# Fitting a minibinder to a Vibrio ANR family regulator

The target is an ANR family transcriptional regulator from Vibrio, or possibly one domain of it.

Target sequence: MNSRKKTYLELAQKAVREERRRDWLEAANFWLGASQNAYGINLEWSKVRFDFCCIRYGIRPSTFSTHYFQEKGIRSPFTRF

The starting design, a minibinder of 67 residues: DEKEEEDLINLFQKLAALLQKLISNGDKKEVIFAYEYFKETQKYFENPSRKKIVKELIKQVDKALKQ

Predicted starting complex, target first:
């Protein structure tokens, strides 16, 4: 309800700060998080911004998780044997 | 470079349409946040024809805000 909308705005603001720092990968991560707390137009907005950041970073949006986990040294929960 | 900017212009057009929908719904906090960010994005276009398209889209959003 209001909590999810506050979470959306916080994550979107962090994404914008990372874009301004030219950290496109981290910005995409924050836009992805924002989209998980969004509905309707905000969902569409955050997904388009996610795609924008991925393209700026030089990756396809579909490969984001792979690149993000590799950059952070975090193993994907879906790569378990 | 030209392919990257072509992809970005398509996304910029989607952002403009979404922003006009946000303005119509009247959520001032989200509109202010999105509009400032939308205008800042224009700096990523170098092609003169695409710059013209971007400026026209910003003009359309500005017009919608005055309604």
């Amino acid at each position: 309800m209001n909590s999810r909308k506050k979470t959306y705005l916080e994550l979107a603001q962090k994404a914008v700060r990372e874009e301004r720092r030219r950290d496109w990968l981290e910005a995409a991560n924050f836009w992805l998080g924002a989209s998980q707390n969004a509905y309707g137009i905000n969902l569409e907005w955050s997904k388009v911004r996610f795609d924008f950041c991925c393209i700026r970073y030089g990756i396809r949006p579909s490969t984001f998780s792979t690149h993000y986990f590799q950059e952070k040294g975090i193993r994907s929960p879906f790569t378990r044997f | 470079d030209e392919k990257e900017e072509e992809d970005l212009i398509n996304l910029f057009q989607k952002l403009a349409a979404l922003l006009q929908k946000l303005i119509s719904n009247g959520d001032k906090k989200e509109v202010i946040f999105a509009y400032e960010y939308f205008k800042e994005t224009q700096k990523y276009f170098e092609n003169p024809s695409r710059k013209k398209i971007v400026k026209e889209l910003i003009k359309q959003v500005d017009k919608a805000l005055k309604q």

The site is mostly helical. It offers nonpolar side chains, including Val16, Trp24, Ile41, Trp45, Val48, Phe52 and Ile55, among charged ones such as Lys5, Glu19, Arg49, Asp51 and Arg56. The binder meets it with two helices and the loop between them.

All structures here are computed, and the effect of each edit is inferred from those predictions rather than measured. Each trial edits the incumbent, the best design so far, and is compared with it.

## The second helix along Val16

Q: F33L replaces the binder's Phe33, which lies against target Ala12, Gln13 and Val16. Would the binder be predicted to hold on more firmly?

A: Yes, more firmly, and F33L enters the incumbent. Leu33 itself only grazes target Leu9. Elsewhere, binder Tyr44 gains hydrogen bonds to target Glu19 and Arg56, and binder Phe45 reaches target Phe52, while some other contacts lapse. The benefit may come from the helix settling differently, since leucine's own contacts do not explain it.

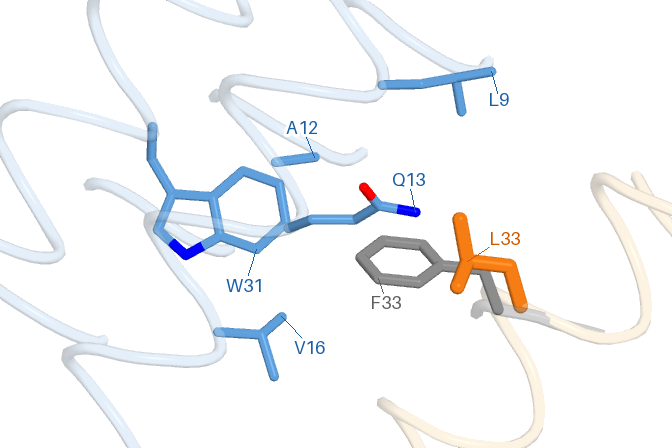
F33L near target Leu9, Ala12, Gln13 and Val16, with the old side chain gray, the new one orange and target residues blue. In every panel, a dashed line is a polar contact in that particular model; the description keeps to bonds found in a majority of the models.

Q: Binder Tyr37 now rests on target Val16. How does Y37S affect predicted affinity?

A: It rises greatly, and Y37S is carried forward. Ser37 hydrogen bonds to target Glu19 and Arg49, and binder Leu33 and Lys29 settle against target Ala12 and Leu9. A small hydroxyl side chain probably serves this charged pair while letting the helix sit closer than a bulky ring does.

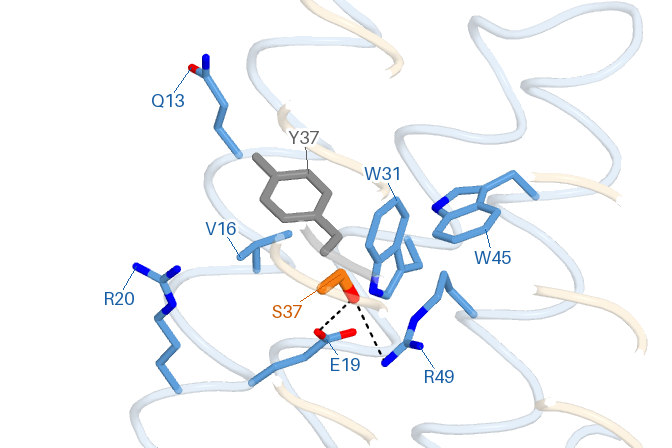
Y37S among target Val16, Glu19, Trp31 and Arg49.

## Around Ile41 and Phe52

Q: Leu22, on the binder's first helix, touches target Ile41. What is the likely effect of L22F?

A: A large predicted loss in binding, so leucine stays. Phe22 reaches target Asn42 and Trp45 as well as Ile41, but binder Lys29 leaves target Leu9. The ring may wedge the neighboring surfaces apart; touching more residues need not mean fitting better.

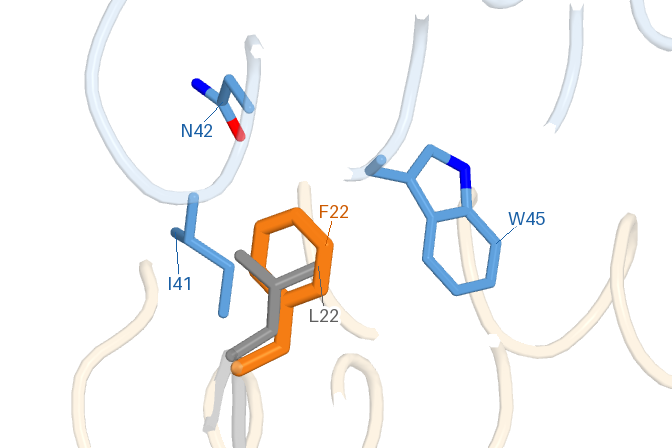
L22F beside target Ile41, Asn42 and Trp45.

Q: Binder Thr41 hydrogen bonds to target Arg49 and touches Phe52, while binder Tyr44 leans on target Trp24 and Arg56. Would T41S with Y44F give a firmer modelled hold?

A: Yes, and both edits join the incumbent. Ser41 keeps threonine's contacts, and Phe44 adds target Phe52 to those of tyrosine. Binder Leu15 also reaches Phe52. Shedding a methyl and a hydroxyl may allow snugger packing around that ring, but neither edit can be credited alone.

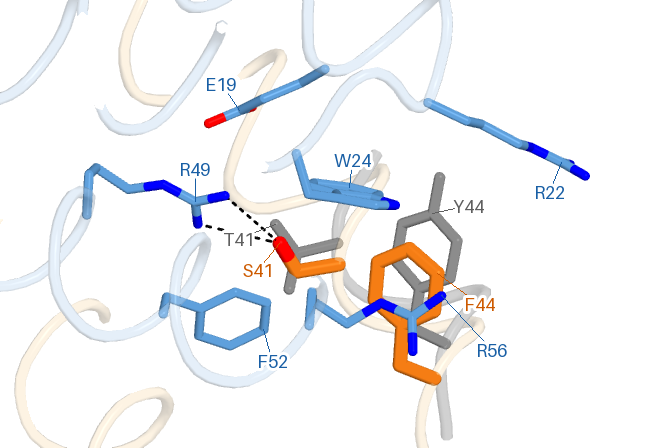
T41S and Y44F near target Trp24, Arg49, Phe52 and Arg56.

Q: Leu8, early in the binder's first helix, sits against target Phe52 and Ile55. What does L8I do to computed affinity?

A: It drops sharply, and the edit is discarded. Ile8 keeps both partners and adds target Arg56, but binder Phe44 loses target Phe52. Isoleucine branches closer to the backbone than leucine, which may disturb the packing around that ring and suits a helix less well.

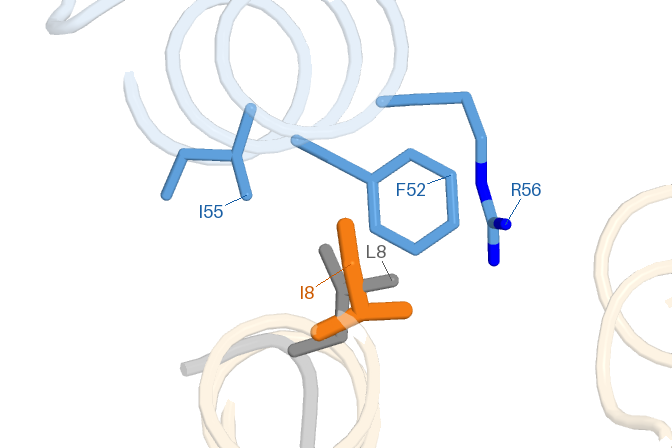
L8I against target Phe52, Ile55 and Arg56.

## The loop at Lys5

Q: Asp27, in the binder's loop, forms a salt bridge with target Lys5. What is D27Y likely to do?

A: Predicted binding weakens greatly, so Asp27 remains. Tyr27 finds no lasting partner, and binder Glu36 loses its contact with target Val16 and its salt bridge to Arg20. The lost negative charge is a plausible cause, though the ring could also unsettle the loop.

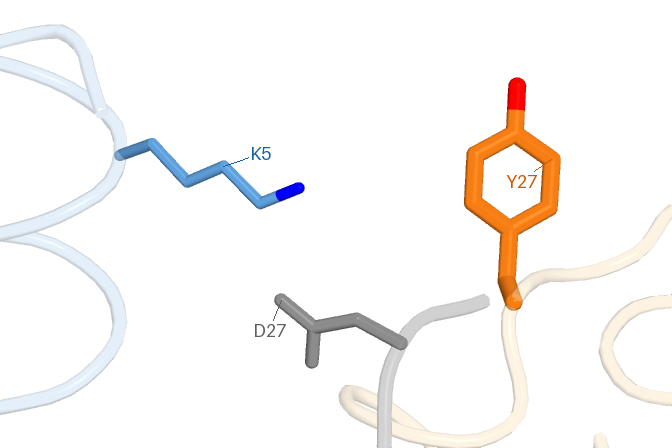
D27Y next to target Lys5.

## Nonpolar contacts on both helices

Q: Binder Leu8 contacts target Phe52 and Ile55, and Leu33 now contacts target Ala12, Gln13 and Val16. Would L8I with L33V tighten the predicted grip?

A: No, it is much looser, and neither edit is kept. Ile8 retains its partners, Val33 falls short of target Val16, and binder Leu15 loses target Phe52. Since L8I alone brings a large loss, this trial says little about valine.

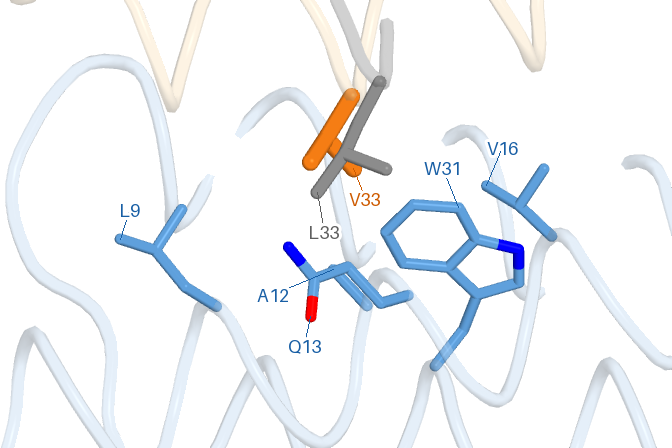
L33V near target Ala12, Gln13 and Val16.

Q: With Leu33 still against target Ala12, Gln13 and Val16, how does L33Y alone affect expected affinity?

A: There is no discernible effect, and the incumbent stands. Tyr33 keeps target Gln13 and trades the other partners for Leu9. An aromatic ring can evidently fit in this version of the binder, so the earlier gain from F33L is no general rule against bulk.

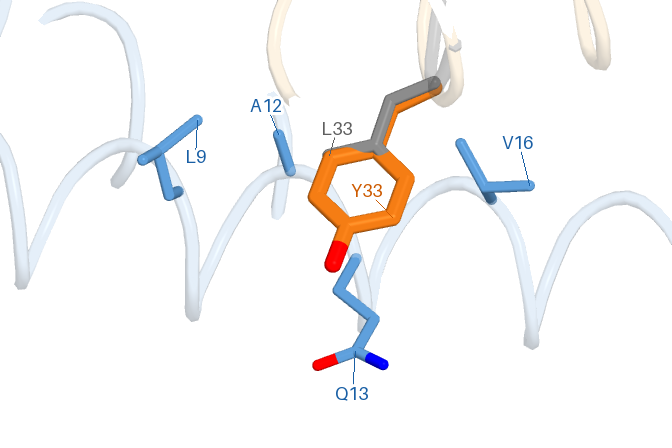
L33Y beside target Leu9, Ala12, Gln13 and Val16.

Q: Binder Lys14 lies against target Val48. What is the likely result of K14D?

A: No real change in predicted binding; lysine stays. The shorter Asp14 only brushes Val48. With a reversed charge tolerated too, this contact seems peripheral.

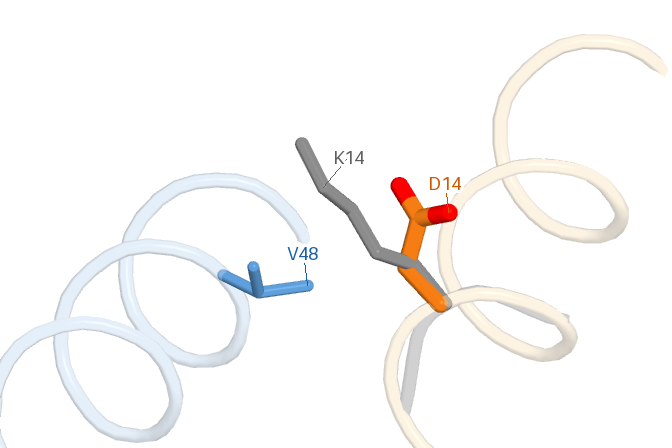
K14D near target Val48.

## The edges of the site

Q: Binder Glu30 forms a salt bridge with target Lys5 and a hydrogen bond with Asn42. Would E30T make the modelled hold firmer?

A: No, it is about as firm as before, and the edit is not adopted. Thr30 gives up both bonds and skims target Tyr8, Leu9 and Asn42. Binder Asp27 still pairs with Lys5, perhaps making another acid unnecessary.

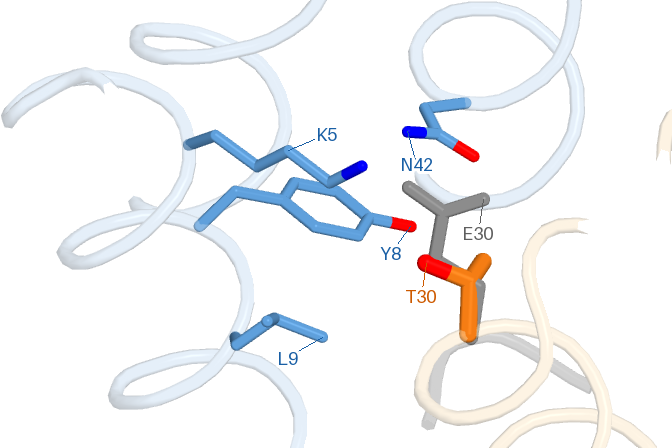
E30T among target Lys5, Tyr8, Leu9 and Asn42.

Q: Binder Glu4 makes a salt bridge with target Arg56, and Leu19 touches target Trp45. How do E4D and L19M together affect predicted affinity?

A: Not discernibly, so both are left behind. Asp4 loses the bridge and touches target Ile55, while Met19 keeps Trp45. The bridge appears dispensable and methionine seems an adequate nonpolar substitute, although opposing effects could cancel.

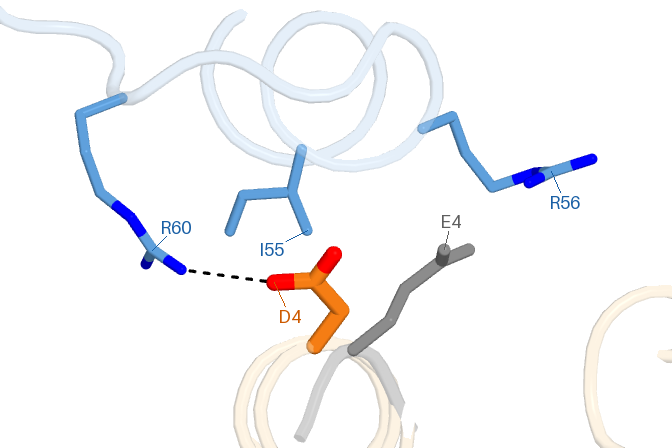
E4D near target Ile55, Arg56 and Arg60.

Q: Binder Asn25 makes only glancing contact with target Ile41. What is likely to follow from N25V?

A: Computed binding hardly changes, and asparagine stays. Val25 is just as marginal a neighbor of Ile41. A nonpolar side chain presumably gains little when it buries so little surface.

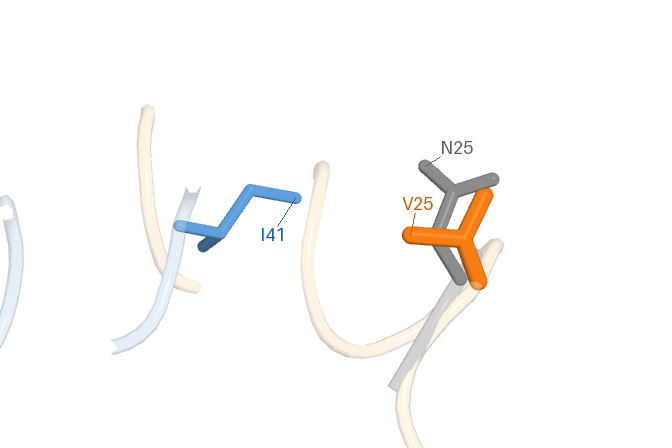
N25V beside target Ile41.

## Along Trp45, Val48 and Lys5

Q: Binder Leu15 nestles among target Trp45, Val48, Arg49 and Phe52. Would L15Q be expected to bind more firmly?

A: No, about as firmly, and the incumbent is unchanged. Gln15 keeps Trp45 and Val48 and hydrogen bonds to Arg49, while binder Leu19 and Leu22 lose target Trp45. The new bond might offset lost packing, or the position may simply be forgiving.

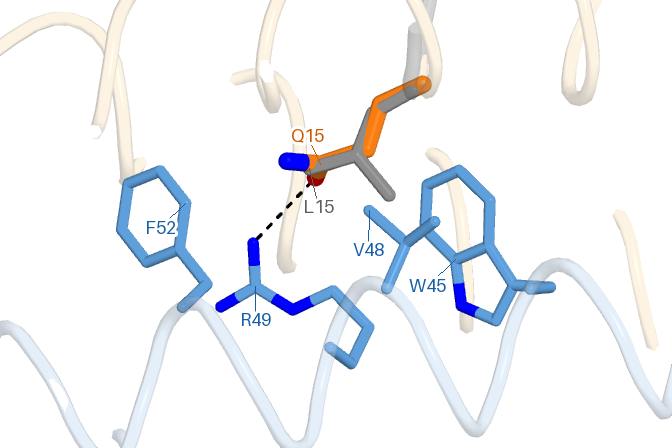
L15Q among target Trp45, Val48, Arg49 and Phe52.

Q: Binder Leu11 touches target Val48, Asp51 and Phe52, and Phe38 grazes target Trp45. What do L11V and F38W together do to modelled affinity?

A: Nothing discernible, and neither is carried forward. Val11 retains only Phe52, whereas Trp38 lies more fully against Trp45. A loss and a gain may balance, but the pair cannot be separated here.

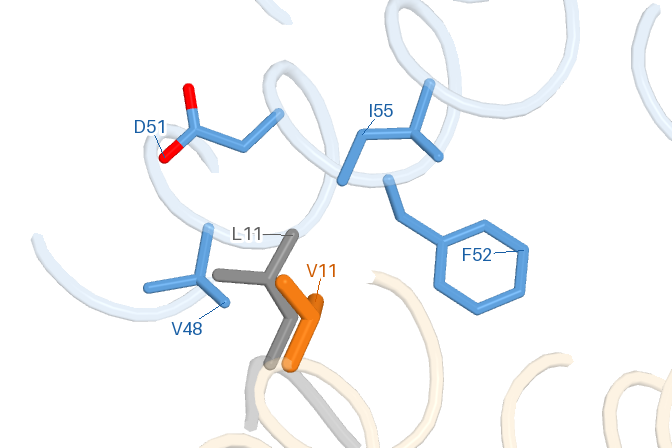
L11V near target Val48, Asp51 and Phe52.

Q: Binder Asp27 pairs with target Lys5. What is the likely effect of D27E?

A: No real change in predicted binding, so aspartate stays. Glu27 preserves the salt bridge. Taken with D27Y, this suggests that the charge matters more than the exact length of the side chain.

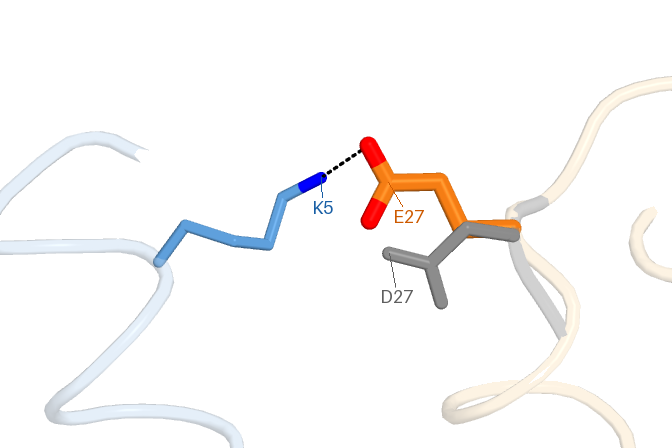
D27E next to target Lys5.

Q: L15G removes the binder side chain that meets target Trp45, Val48, Arg49 and Phe52. Would the predicted hold be firmer?

A: No, it stays about the same, and Leu15 is retained. Gly15 has only faint contact with Trp45 and Val48, and binder Leu18 picks up target Val48. The contacts do not explain such tolerance, given the lost packing and glycine's poor fit in helices. It does suggest that Gln15 did not depend on its hydrogen bond.

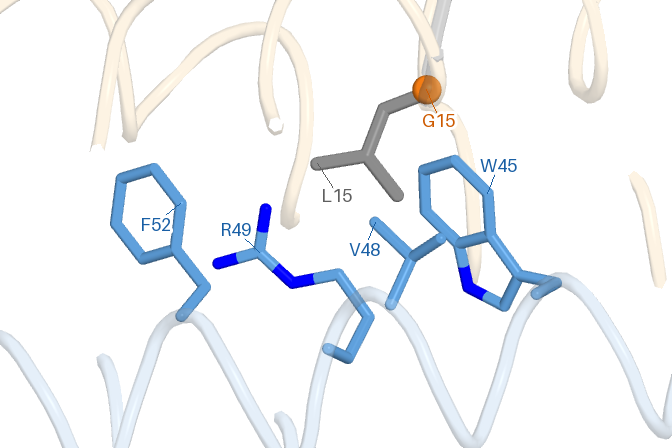
L15G facing target Trp45, Val48, Arg49 and Phe52.

## The first helix at Phe52 and Ile55

Q: Binder Leu8 rests on target Phe52 and Ile55. How does L8W affect predicted affinity?

A: It falls steeply, and the edit is dropped. Trp8 touches the same residues, but binder Glu4, Asp7 and Leu11 lose target Arg56, Ile55 and Asp51, respectively. The large ring probably displaces this end of the helix. Together with L8I, it points to a requirement for leucine's shape beyond mere hydrophobicity.

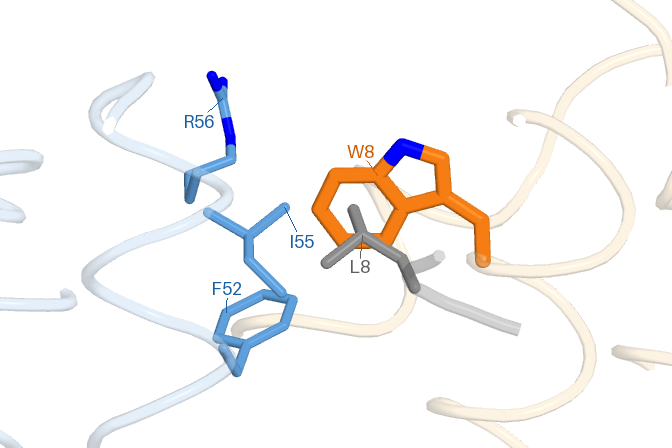
L8W against target Phe52, Ile55 and Arg56.

Q: Binder Leu11 contacts target Val48, Asp51 and Phe52. What would L11R likely do?

A: Predicted binding shows no real change, so leucine stays. Arg11 lies along target Val48 and Ile55 and forms a salt bridge with Asp51, but leaves Phe52, as does binder Leu15. The charge pair may simply compensate for the lost packing.

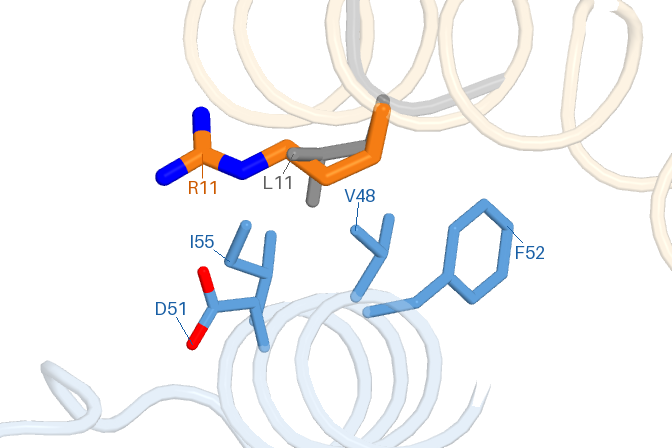
L11R among target Val48, Asp51, Phe52 and Ile55.

## What this target wants

The best design carries F33L, Y37S, T41S and Y44F. It is predicted to bind far better than the start, with a confidently modelled interface.

Final sequence: DEKEEEDLINLFQKLAALLQKLISNGDKKEVILAYESFKESQKFFENPSRKKIVKELIKQVDKALKQ

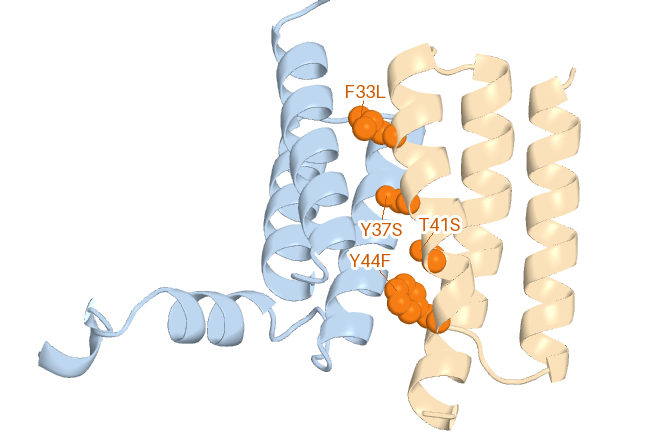
The final complex, with the target pale blue, the binder pale orange and side chains that differ from the start as orange spheres.

On the binder's second helix, the predictions favor a small hydroxyl side chain at 37, facing target Glu19 and Arg49. They favor Ser41 and Phe44 as a pair around target Phe52, and leucine at 33, where tyrosine also serves. On the first helix they favor Leu8 against target Phe52 and Ile55, and Leu22 against target Ile41 and Trp45. In the loop they favor an acid at 27, either aspartate or glutamate, for target Lys5.

Binder positions 11, 14, 15, 25 and 30 tolerate the substitutions tried singly, even where they make many contacts. The predictions argue against isoleucine or tryptophan at 8, phenylalanine at 22, and tyrosine at 27 or 37. Overall, they favor modest side chains that fit the surface over larger ones that merely touch more of it.